Student: The target is the bacterial enzyme S-ribosylhomocysteine lyase, with this sequence: MEKIASFQVNHKKLNRGIYVSRFDEINGNYITTFDVRMKLPNREPVINIAELHTIEHLGATFLRNHPTKKDDIIYFGPMGCRTGFYLILKGKLESKDIVELMKEMFNFIK

The starting binder is an antibody Fv: VH: EVQLLESGGDLIQPGGSLRLSCAASGVLFIVLILSWVRQAPGKGLEWVSIIYVFGETFYADSVKGRFTISRDNSKNTLYLQMHSLRAEDTAVYYCARVRPSGYMDVWGKGTTVTVSS VL: DIVMTQSPSFLSASVGDRVTITCRASQGIYIYVAWYQQKPGKAPKLLIQAASTLQSGVPSRFSGSGSGTEFTLTISSLQPEDFATYYCQQHFDTPSTFGQGTKVEIK

Co-folded model of the target and the binder:
């Protein structure tokens, strides 16, 4: 049985932005989960359901076809609370490592 | 190839408790959105509960307060803890992988729960 | 909750027939309908998602259409293996909800 190690960040205090929410280690390989926070939890209205679907669809399309990152994308999907999205990538990464990727993605969505 | 296998279905008396399990293989478990869907004998499909990647949970009104969905990432296993069981909970219970858009592309074979006095 | 209403509940047809099943949502759900096939004693199998997107491995005789509140599943030429129960599902909002099902039987 493979051992999974993770570290989680308290979501209730996050502002908008890109945050590492969890690291996982699987057979010596790291996976980084990013919290792409678009709405302040418990302080703002959540993302409209139709917008959530649009962002998921177009964001996934962009990431799946990205010229250099497509093979590193493990998961992109909405948070259950509808305040943002999770992005999961191969590697042990920091928020700064995906800033440009996210800018490109949201520009594509527009 | 993603596979889901339910277990733990049984015959139980009303008011009883039961825990269902769903073992996942062929996929990285921590990226799964997972749901329980049930089907009473001769009836249609009824969504029961969902658990998101970081453990956010939602329930159908018919089971709120009685059922708890949970996941154990170290065991690649989804659970449904059922309490205060009623005759109307009699069904085949399926676990399913939910894609981010909300449709269910992988289903287990189901496990049968019968609630009868 | 978004109510999905299927029609008909039962459909009797012959091999080679064109079959159409309708699903109506109680509110606008854009294109977010999936269709499933279920044979007796088996789990449901996804056929279509997002109203018209056919899943890999599903025969091209299956097609879906619709938007807003009204959706259809069409089988262009019914085959022996297509006698089953079909369900629509809205995947627009939580809680996700299913239609009551349409049983397609041999005439």
């Amino acid at each position: 049985m493979e051992k999974i190690a993770s570290f989680q960040v308290n979501h209730k205090k996050l502002n908008r932005g890109i945050y590492v929410s969890r690291f996982d280690e699987i057979n010596g390989n790291y996976i980084t989960t990013f919290d792409v926070r678009m709405k302040l939890p418990n302080r703002e209205p959540v993302i409209n359901i139709a917008e959530l679907h649009t962002i998921e669809h177009l964001g996934a399309t962009f990431l799946r076809n990205h010229p250099t990152k497509k093979d590193d994308i493990i998961y992109f999907g909405p948070m259950g609370c509808r305040t943002g999205f999770y992005l999961i990538l191969k590697g042990k990464l920091e928020s700064k490592d995906i800033v440009e990727l996210m800018k490109e993605m949201f520009n594509f969505i527009k | 190839e993603v596979q889901l296998l339910e277990s733990g279905g049984d015959l139980i008396q009303p008011g009883g408790s039961l825990r269902l399990s769903c073992a996942a293989s062929g996929v990285l478990f921590i990226v799964l959105i997972l749901s329980w869907v049930r089907q009473a004998p001769g009836k249609g499909l009824e969504w029961v509960s969902i658990i998101y990647v970081f453990g956010e949970t939602f329930y159908a009104d018919s089971v709120k307060g009685r059922f708890t969905i949970s996941r154990d990432n170290s065991k690649n296993t989804l659970y449904l803890q059922m309490h205060s069981l009623r005759a109307e909970d009699t069904a085949v219970y399926y676990c399913a992988r939910v894609r981010p858009s909300g449709y269910m592309d992988v289903w287990g074979k189901g496990t049968t729960v019968t609630v009868s006095s | 909750d978004i109510v999905m209403t299927q029609s008909p509940s039962f459909l009797s047809a012959s091999v080679g027939d064109r079959v159409t099943i309708t699903c109506r949502a109680s509110q606008g759900i854009y294109i977010y309908v999936a269709w499933y096939q279920q044979k007796p004693g088996k789990a449901p199998k996804l056929l279509i998602q997002a109203a018209s997107t056919l899943q890999s491995g599903v025969p091209s005789r299956f097609s879906g259409s619709g938007s807003g509140t009204e959706f259809t599943l069409t089988i262009s030429s019914l085959q022996p293996e297509d006698f089953a129960t079909y369900y629509c599902q809205q995947h627009f909002d939580t809680p996700s909800t299913f239609g009551q099902g349409t049983k397609v039987e041999i005439k």

Where on the target does it sit?

Tutor: Across a set of strands carrying target R22, I31, Y75 and Y86, a loop from M79 to R82, and a helix bearing I49, A50 and H53. The heavy chain, HC, mainly covers the strands and loop, while the light chain, LC, meets the helix. Numbering runs sequentially along each chain rather than following an antibody scheme. All structures and binding effects here are computed estimates, untested by experiment.

Student: Tell me whether HC V31A raises predicted binding.

Tutor: It does, and the edit carries forward. In CDR-H1, HC V31 lies against target Y75 and I88. Alanine keeps the Y75 contact, and HC L28 now reaches target I74. The smaller side chain may let the loop settle more comfortably against the strands.

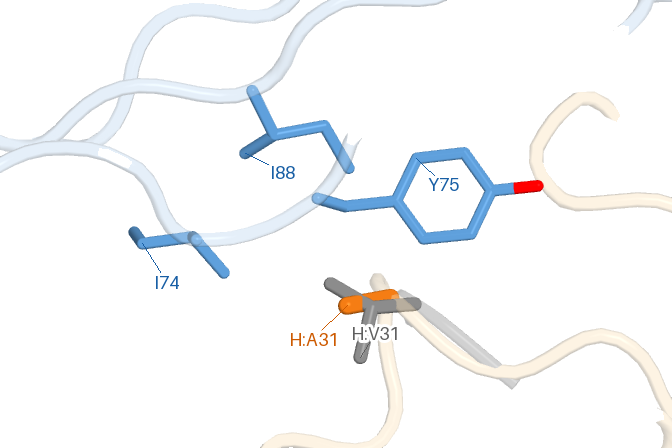
HC V31A beside target I74, Y75 and I88, with the old side chain gray, the new one orange and target residues blue. Each close-up shows one of several predicted models, with close polar atoms joined by dashes; the discussion ignores those that don't recur across predictions.

Student: Is the interaction likely to be reinforced by HC I30L, HC I33L and LC T94R together?

Tutor: Yes, the prediction improves, and all three are kept. HC L30 retains isoleucine's contacts with target D24, I26 and I31 and adds a backbone hydrogen bond to R22, while HC L33 eases away from target Y75. In CDR-L3, LC T94 has no steady partner, but arginine reaches the backbone of target G80, despite the like charge of R82 nearby. In CDR-H2, HC Y52 gains target M79, and HC V53 gains target I88 and a backbone hydrogen bond to R22. No single edit can take the credit.

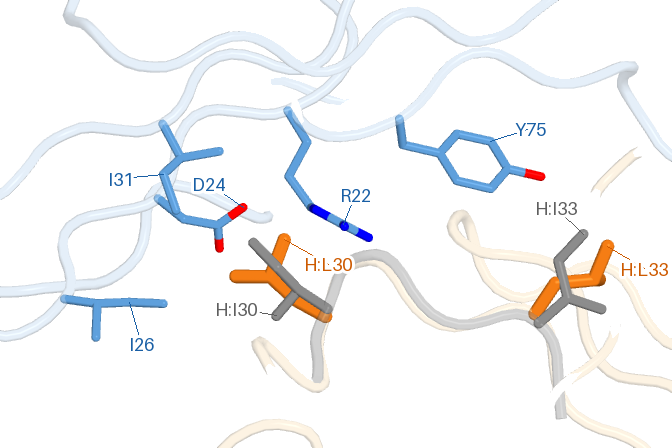
HC I30L and I33L with target R22, D24, I26, I31 and Y75.

Student: Should LC F92Y bind worse than the best design so far?

Tutor: No, it should bind about the same, so phenylalanine stays. Either ring in this CDR-L3 position rests against target I49 and H53, with a backbone hydrogen bond to H53. The contact with target A50 and a few HC contacts drop away, apparently at little cost.

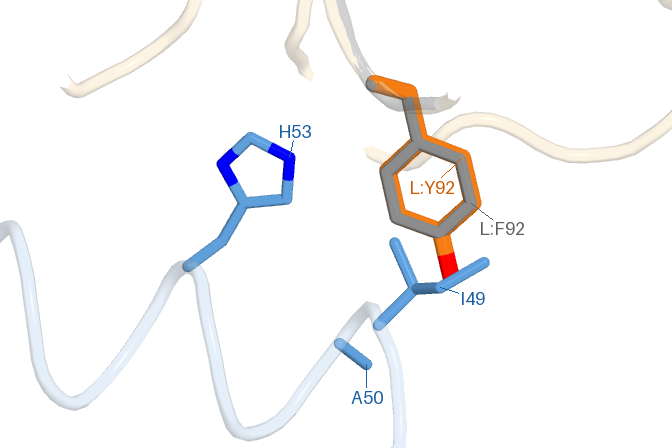
LC F92Y with target I49, A50 and H53.

Student: Does the HC S101F variant hold the target more tightly?

Tutor: Seemingly not; its modeled grip loosens, and it is set aside. This CDR-H3 serine only grazes target H53 and E56. Phenylalanine makes fuller contact with both, but HC V53 loses target I88. A greasy ring may be a poor neighbor for these polar groups, shielding them from water without offering a hydrogen bond.

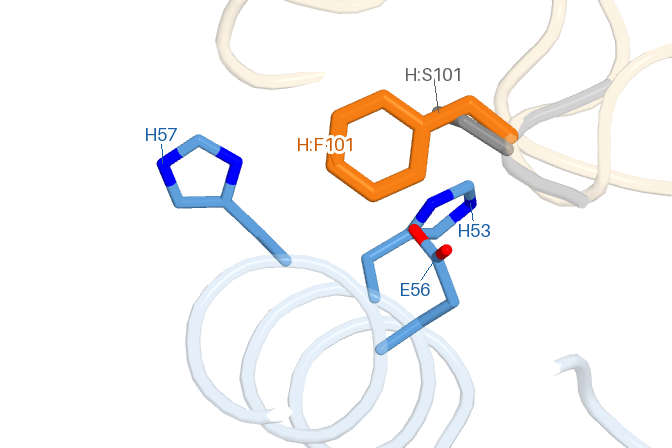
HC S101F with target H53, E56 and H57.

Student: Is HC V53K bad news for binding?

Tutor: Yes, the prediction worsens, so valine stays. HC V53 nestles among target Y75, Y86 and I88. Lysine touches the same residues, but the backbone hydrogen bond to target R22 goes, and HC L28 and L30 lose their contacts with target isoleucines. A long, charged side chain probably suits this largely nonpolar patch poorly.

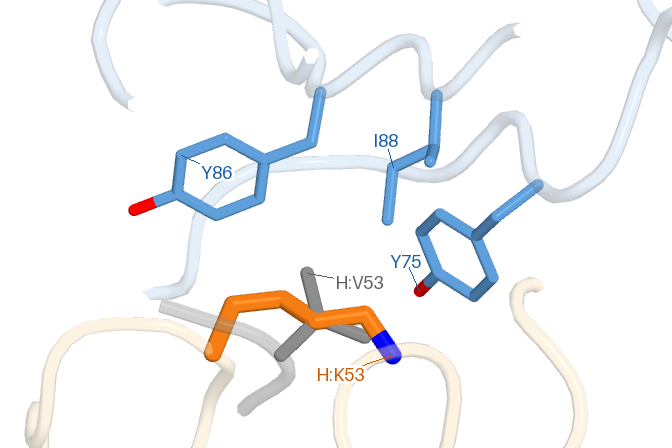
HC V53K with target Y75, Y86 and I88.

Student: Are HC E56Y, HC S101T and LC Y30V together likely to strengthen binding?

Tutor: No, they are predicted to weaken it greatly, and none is kept. Beforehand, HC E56 in CDR-H2 hydrogen-bonds to target Y86 and the backbone of G80 and C81, HC S101 skims target H53 and E56, and LC Y30 touches target A50. The variant cannot be placed reliably, so its contacts are unknown. Losing a carboxylate suited to backbone NH groups is a plausible cause, but the edits cannot be separated.

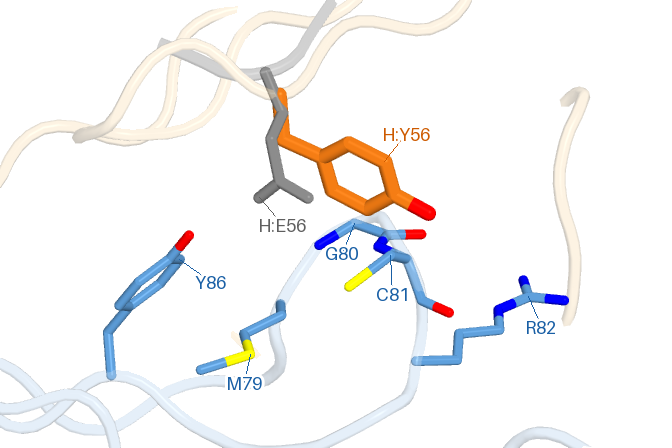
HC E56Y overlaid on the earlier design's pose, with target M79, G80, C81, R82 and Y86.

Student: Say whether LC Y32R raises predicted binding.

Tutor: It doesn't; it lowers it, and tyrosine stays. This CDR-L1 ring lies against target H53. Arginine keeps that contact and adds hydrogen bonds to the histidine and its backbone, yet LC Y30 loses target A50, and the HC loses target I26 and I88. The new bonds apparently cannot make up for the ring and the lost packing.

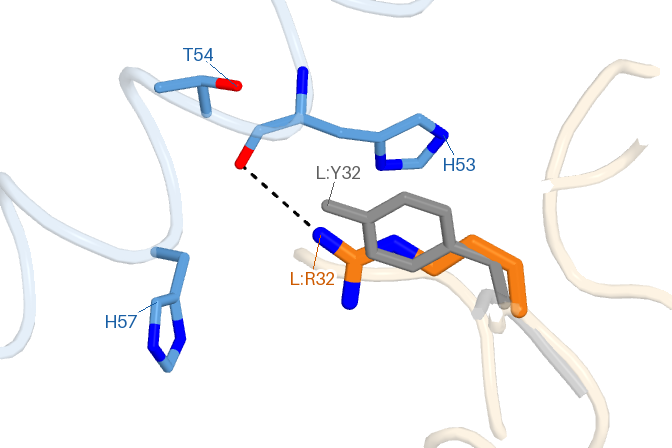
LC Y32R with target H53, T54 and H57.

Student: Is the interaction likely to be reinforced by HC L28I?

Tutor: No, it is predicted to stay much as it is, and leucine remains. Both side chains touch target I31 and I74 from CDR-H1. This greasy spot seems indifferent to where the side chain branches.

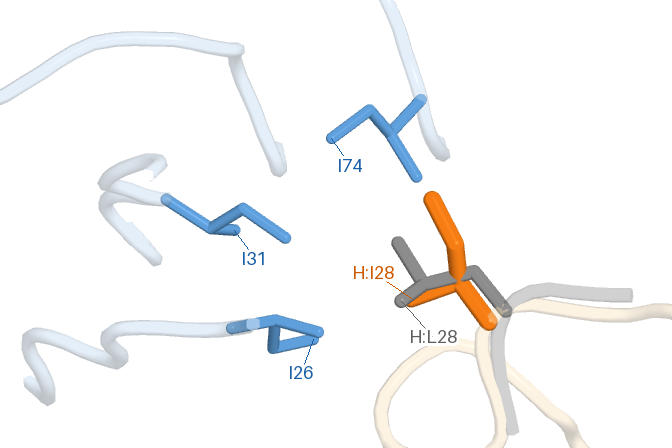
HC L28I with target I26, I31 and I74.

Student: Should LC Y32S bind worse than the best design so far?

Tutor: Yes, it is expected to, so it is dropped. Serine hardly reaches target H53, which tyrosine covers. Across the interface, HC L30 loses target I26 and I31, and HC V53 loses its bond to target R22. Taken with arginine, this suggests that an aromatic face against the histidine helps seat the binder.

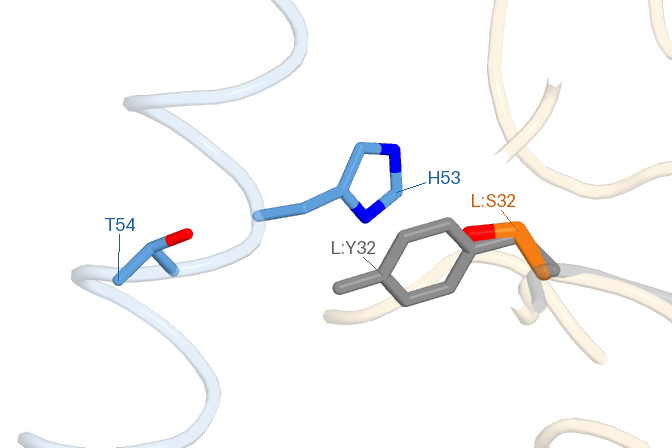
LC Y32S with target H53 and T54.

Student: With HC L30A, A31Y and P100F, does the binder hold on more tightly?

Tutor: Seemingly not; its predicted grip is far looser, and all three are discarded. HC A30 gives up leucine's contacts with target D24, I26 and I31 and its bond to R22. HC Y31, replacing a lightly touching alanine, hydrogen-bonds to target D24 and presses on I31, I74 and I88. In CDR-H3, HC F100 adds target A60 and F76 to proline's E56, Y75 and G77. Meanwhile HC L28 loses its partners, and HC V53 its bond to target R22. The bulky rings may displace CDR-H1, though blame cannot be pinned on one edit.

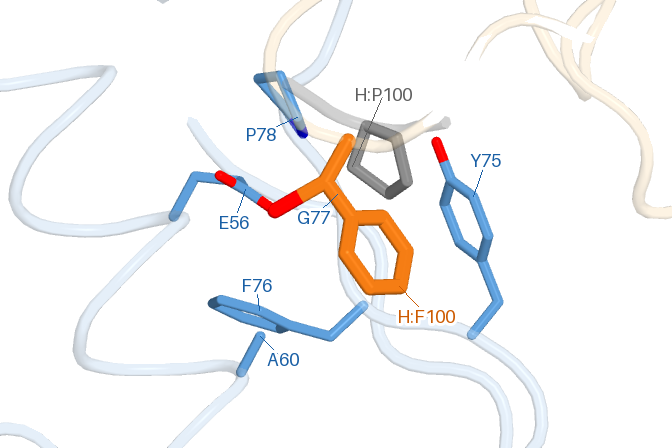
HC P100F with target E56, A60, Y75, F76, G77 and P78.

Student: Is HC Y52H bad news for binding?

Tutor: Yes, it is predicted to hurt, so tyrosine stays. HC Y52 spans target M79 and G80, whereas histidine touches only G80. The smaller, more polar ring probably covers this loop less well.

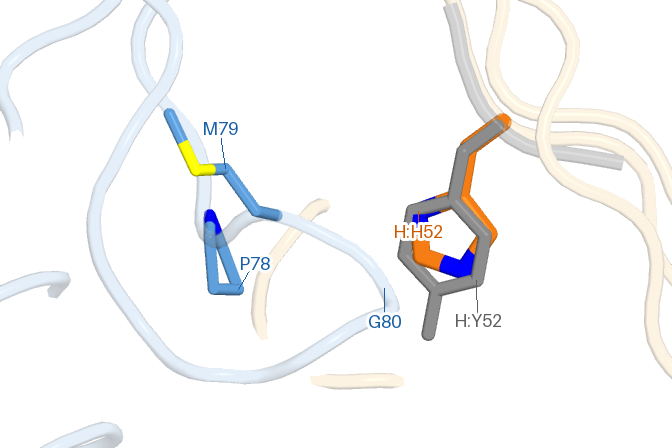
HC Y52H with target P78, M79 and G80.

Student: Is LC D93T likely to strengthen binding?

Tutor: No, it is probably neutral in the prediction, and aspartate stays. This CDR-L3 residue touches target I49 and forms a salt bridge with R82. Threonine keeps I49 and offers R82 a hydrogen bond instead, although HC L30 loses target I26 and I31. The negative charge appears dispensable.

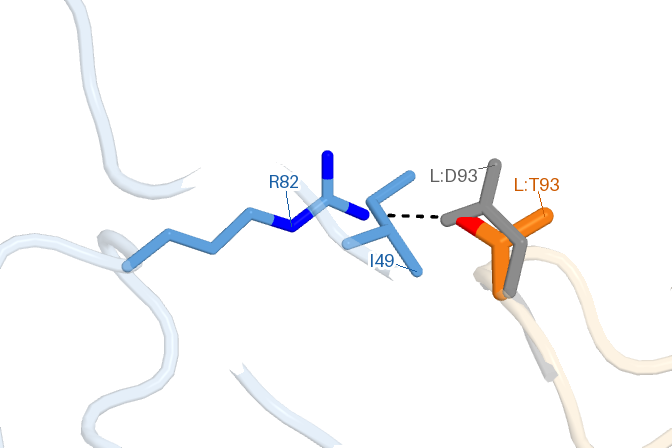
LC D93T with target I49 and R82.

Student: Tell me whether HC F54M raises predicted binding.

Tutor: It does, and this becomes the best design so far. In CDR-H2, phenylalanine touches target Q8, H11, S21, R22 and Y86. Methionine lets go of Q8 and H11, keeps the rest and picks up T33. A flexible nonpolar chain may follow the strand surface better than a rigid ring does.

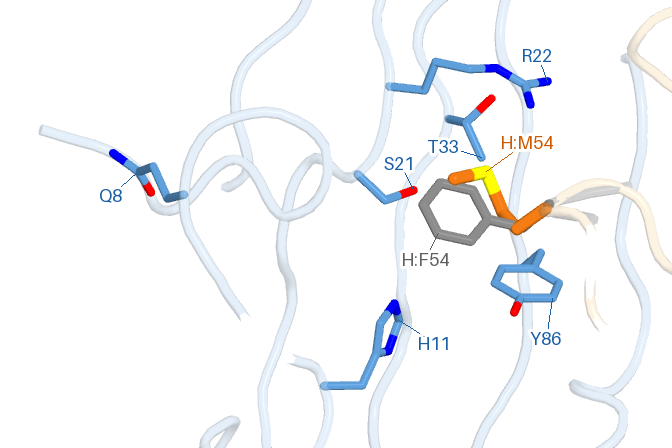
HC F54M with target Q8, H11, S21, R22, T33 and Y86.

Student: Is the interaction likely to be reinforced by LC D93E?

Tutor: No, the prediction is essentially unchanged, so aspartate remains. The longer glutamate still touches target I49 but loses the salt bridge to R82. As with threonine, that bridge seems to contribute little.

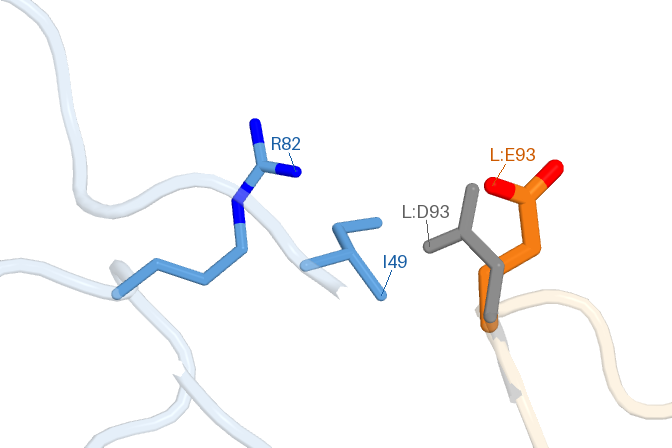
LC D93E with target I49 and R82.

Student: With HC M54 in place, should LC F92Y bind worse than the best design so far?

Tutor: No, it is again predicted to be about equal, and it is not adopted. Tyrosine keeps phenylalanine's contacts with target I49, A50 and H53 and adds a hydrogen bond to the A50 backbone. That bond may merely replace one the hydroxyl would make with water.

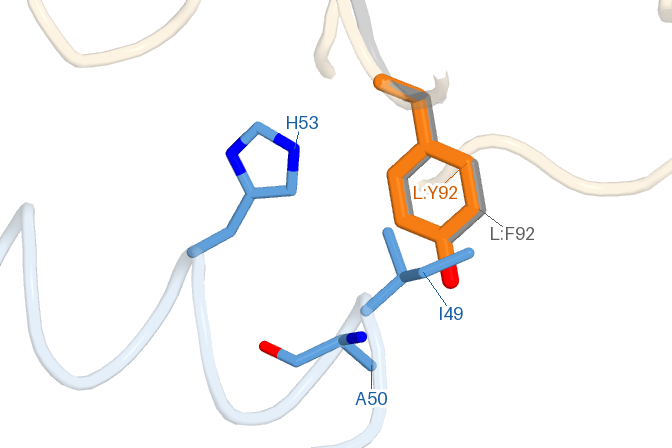
LC F92Y in the HC M54 background, with target I49, A50 and H53.

Student: Does the HC S101K variant hold on more tightly?

Tutor: Seemingly not; its modeled grip stays similar, and serine remains. Where serine only brushes the helix, lysine forms a salt bridge with target E56 and a hydrogen bond to H57. It seems to suit these polar neighbors better than phenylalanine, but the cost of shedding water and fixing a flexible chain may cancel the gain.

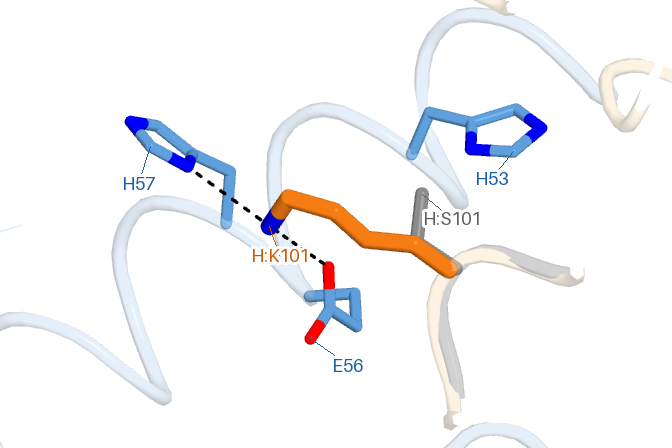
HC S101K with target H53, E56 and H57.

Student: Is HC L30I bad news for binding?

Tutor: No, the prediction is neither better nor worse, and leucine stays. Isoleucine keeps the backbone hydrogen bond to target R22 and the contacts with D24 and I31, and adds I26. Since this reversal costs nothing evident, the earlier gain may owe more to HC I33L or LC T94R.

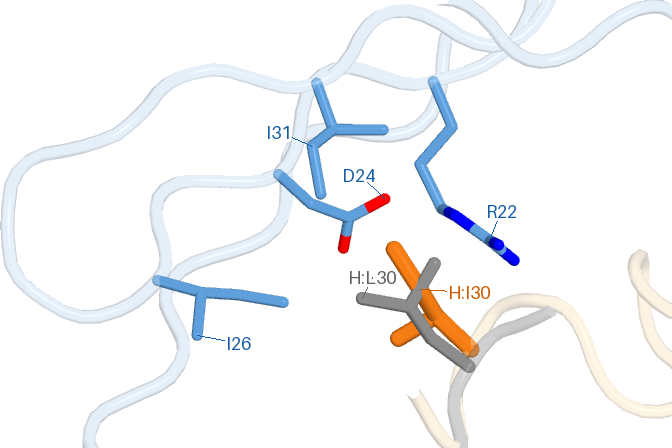
HC L30I with target R22, D24, I26 and I31.

Student: Which design is best overall?

Tutor: The one with HC I30L, V31A, I33L and F54M plus LC T94R. It is predicted to bind far better than the start, with a confidently modeled interface. Its sequence is: VH: EVQLLESGGDLIQPGGSLRLSCAASGVLFLALLLSWVRQAPGKGLEWVSIIYVMGETFYADSVKGRFTISRDNSKNTLYLQMHSLRAEDTAVYYCARVRPSGYMDVWGKGTTVTVSS VL: DIVMTQSPSFLSASVGDRVTITCRASQGIYIYVAWYQQKPGKAPKLLIQAASTLQSGVPSRFSGSGSGTEFTLTISSLQPEDFATYYCQQHFDRPSTFGQGTKVEIK

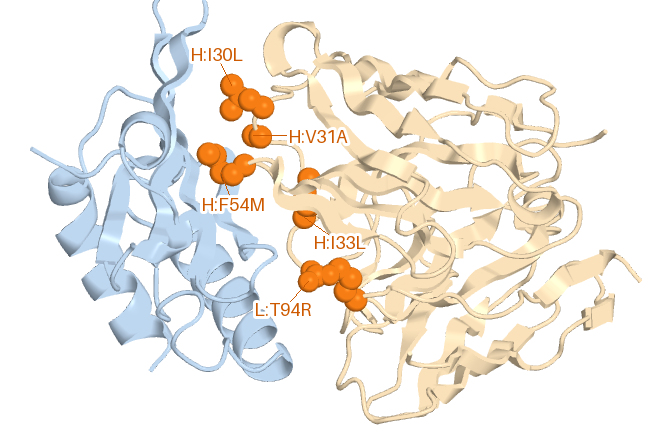
The whole final complex, with the target pale blue, the binder pale orange and side chains that differ from the start as orange spheres.

Student: So what does this target want from a binder?

Tutor: On the strands, the predictions favor nonpolar side chains of modest size: leucine or isoleucine at HC 28 and 30, alanine at HC 31, valine at HC 53 and methionine at HC 54. At the loop around target G80, they favor tyrosine at HC 52. The best design also bonds to that loop's backbone through HC E56 and LC R94 and sets HC P100 against target Y75 to G77, though none of these three is varied alone.

At the helix, they favor aromatic rings against target H53: tyrosine at LC 32, and phenylalanine or tyrosine at LC 92. LC 93 accepts aspartate, glutamate or threonine, and HC 101 accepts serine or lysine.

They argue against lysine at HC 53, phenylalanine at HC 101, shrinking the ring at HC 52, removing the ring at LC 32, and trimming HC 30 while enlarging HC 31 and 100. In these models, a comfortable fit seems to matter more than an extra hydrogen bond or salt bridge.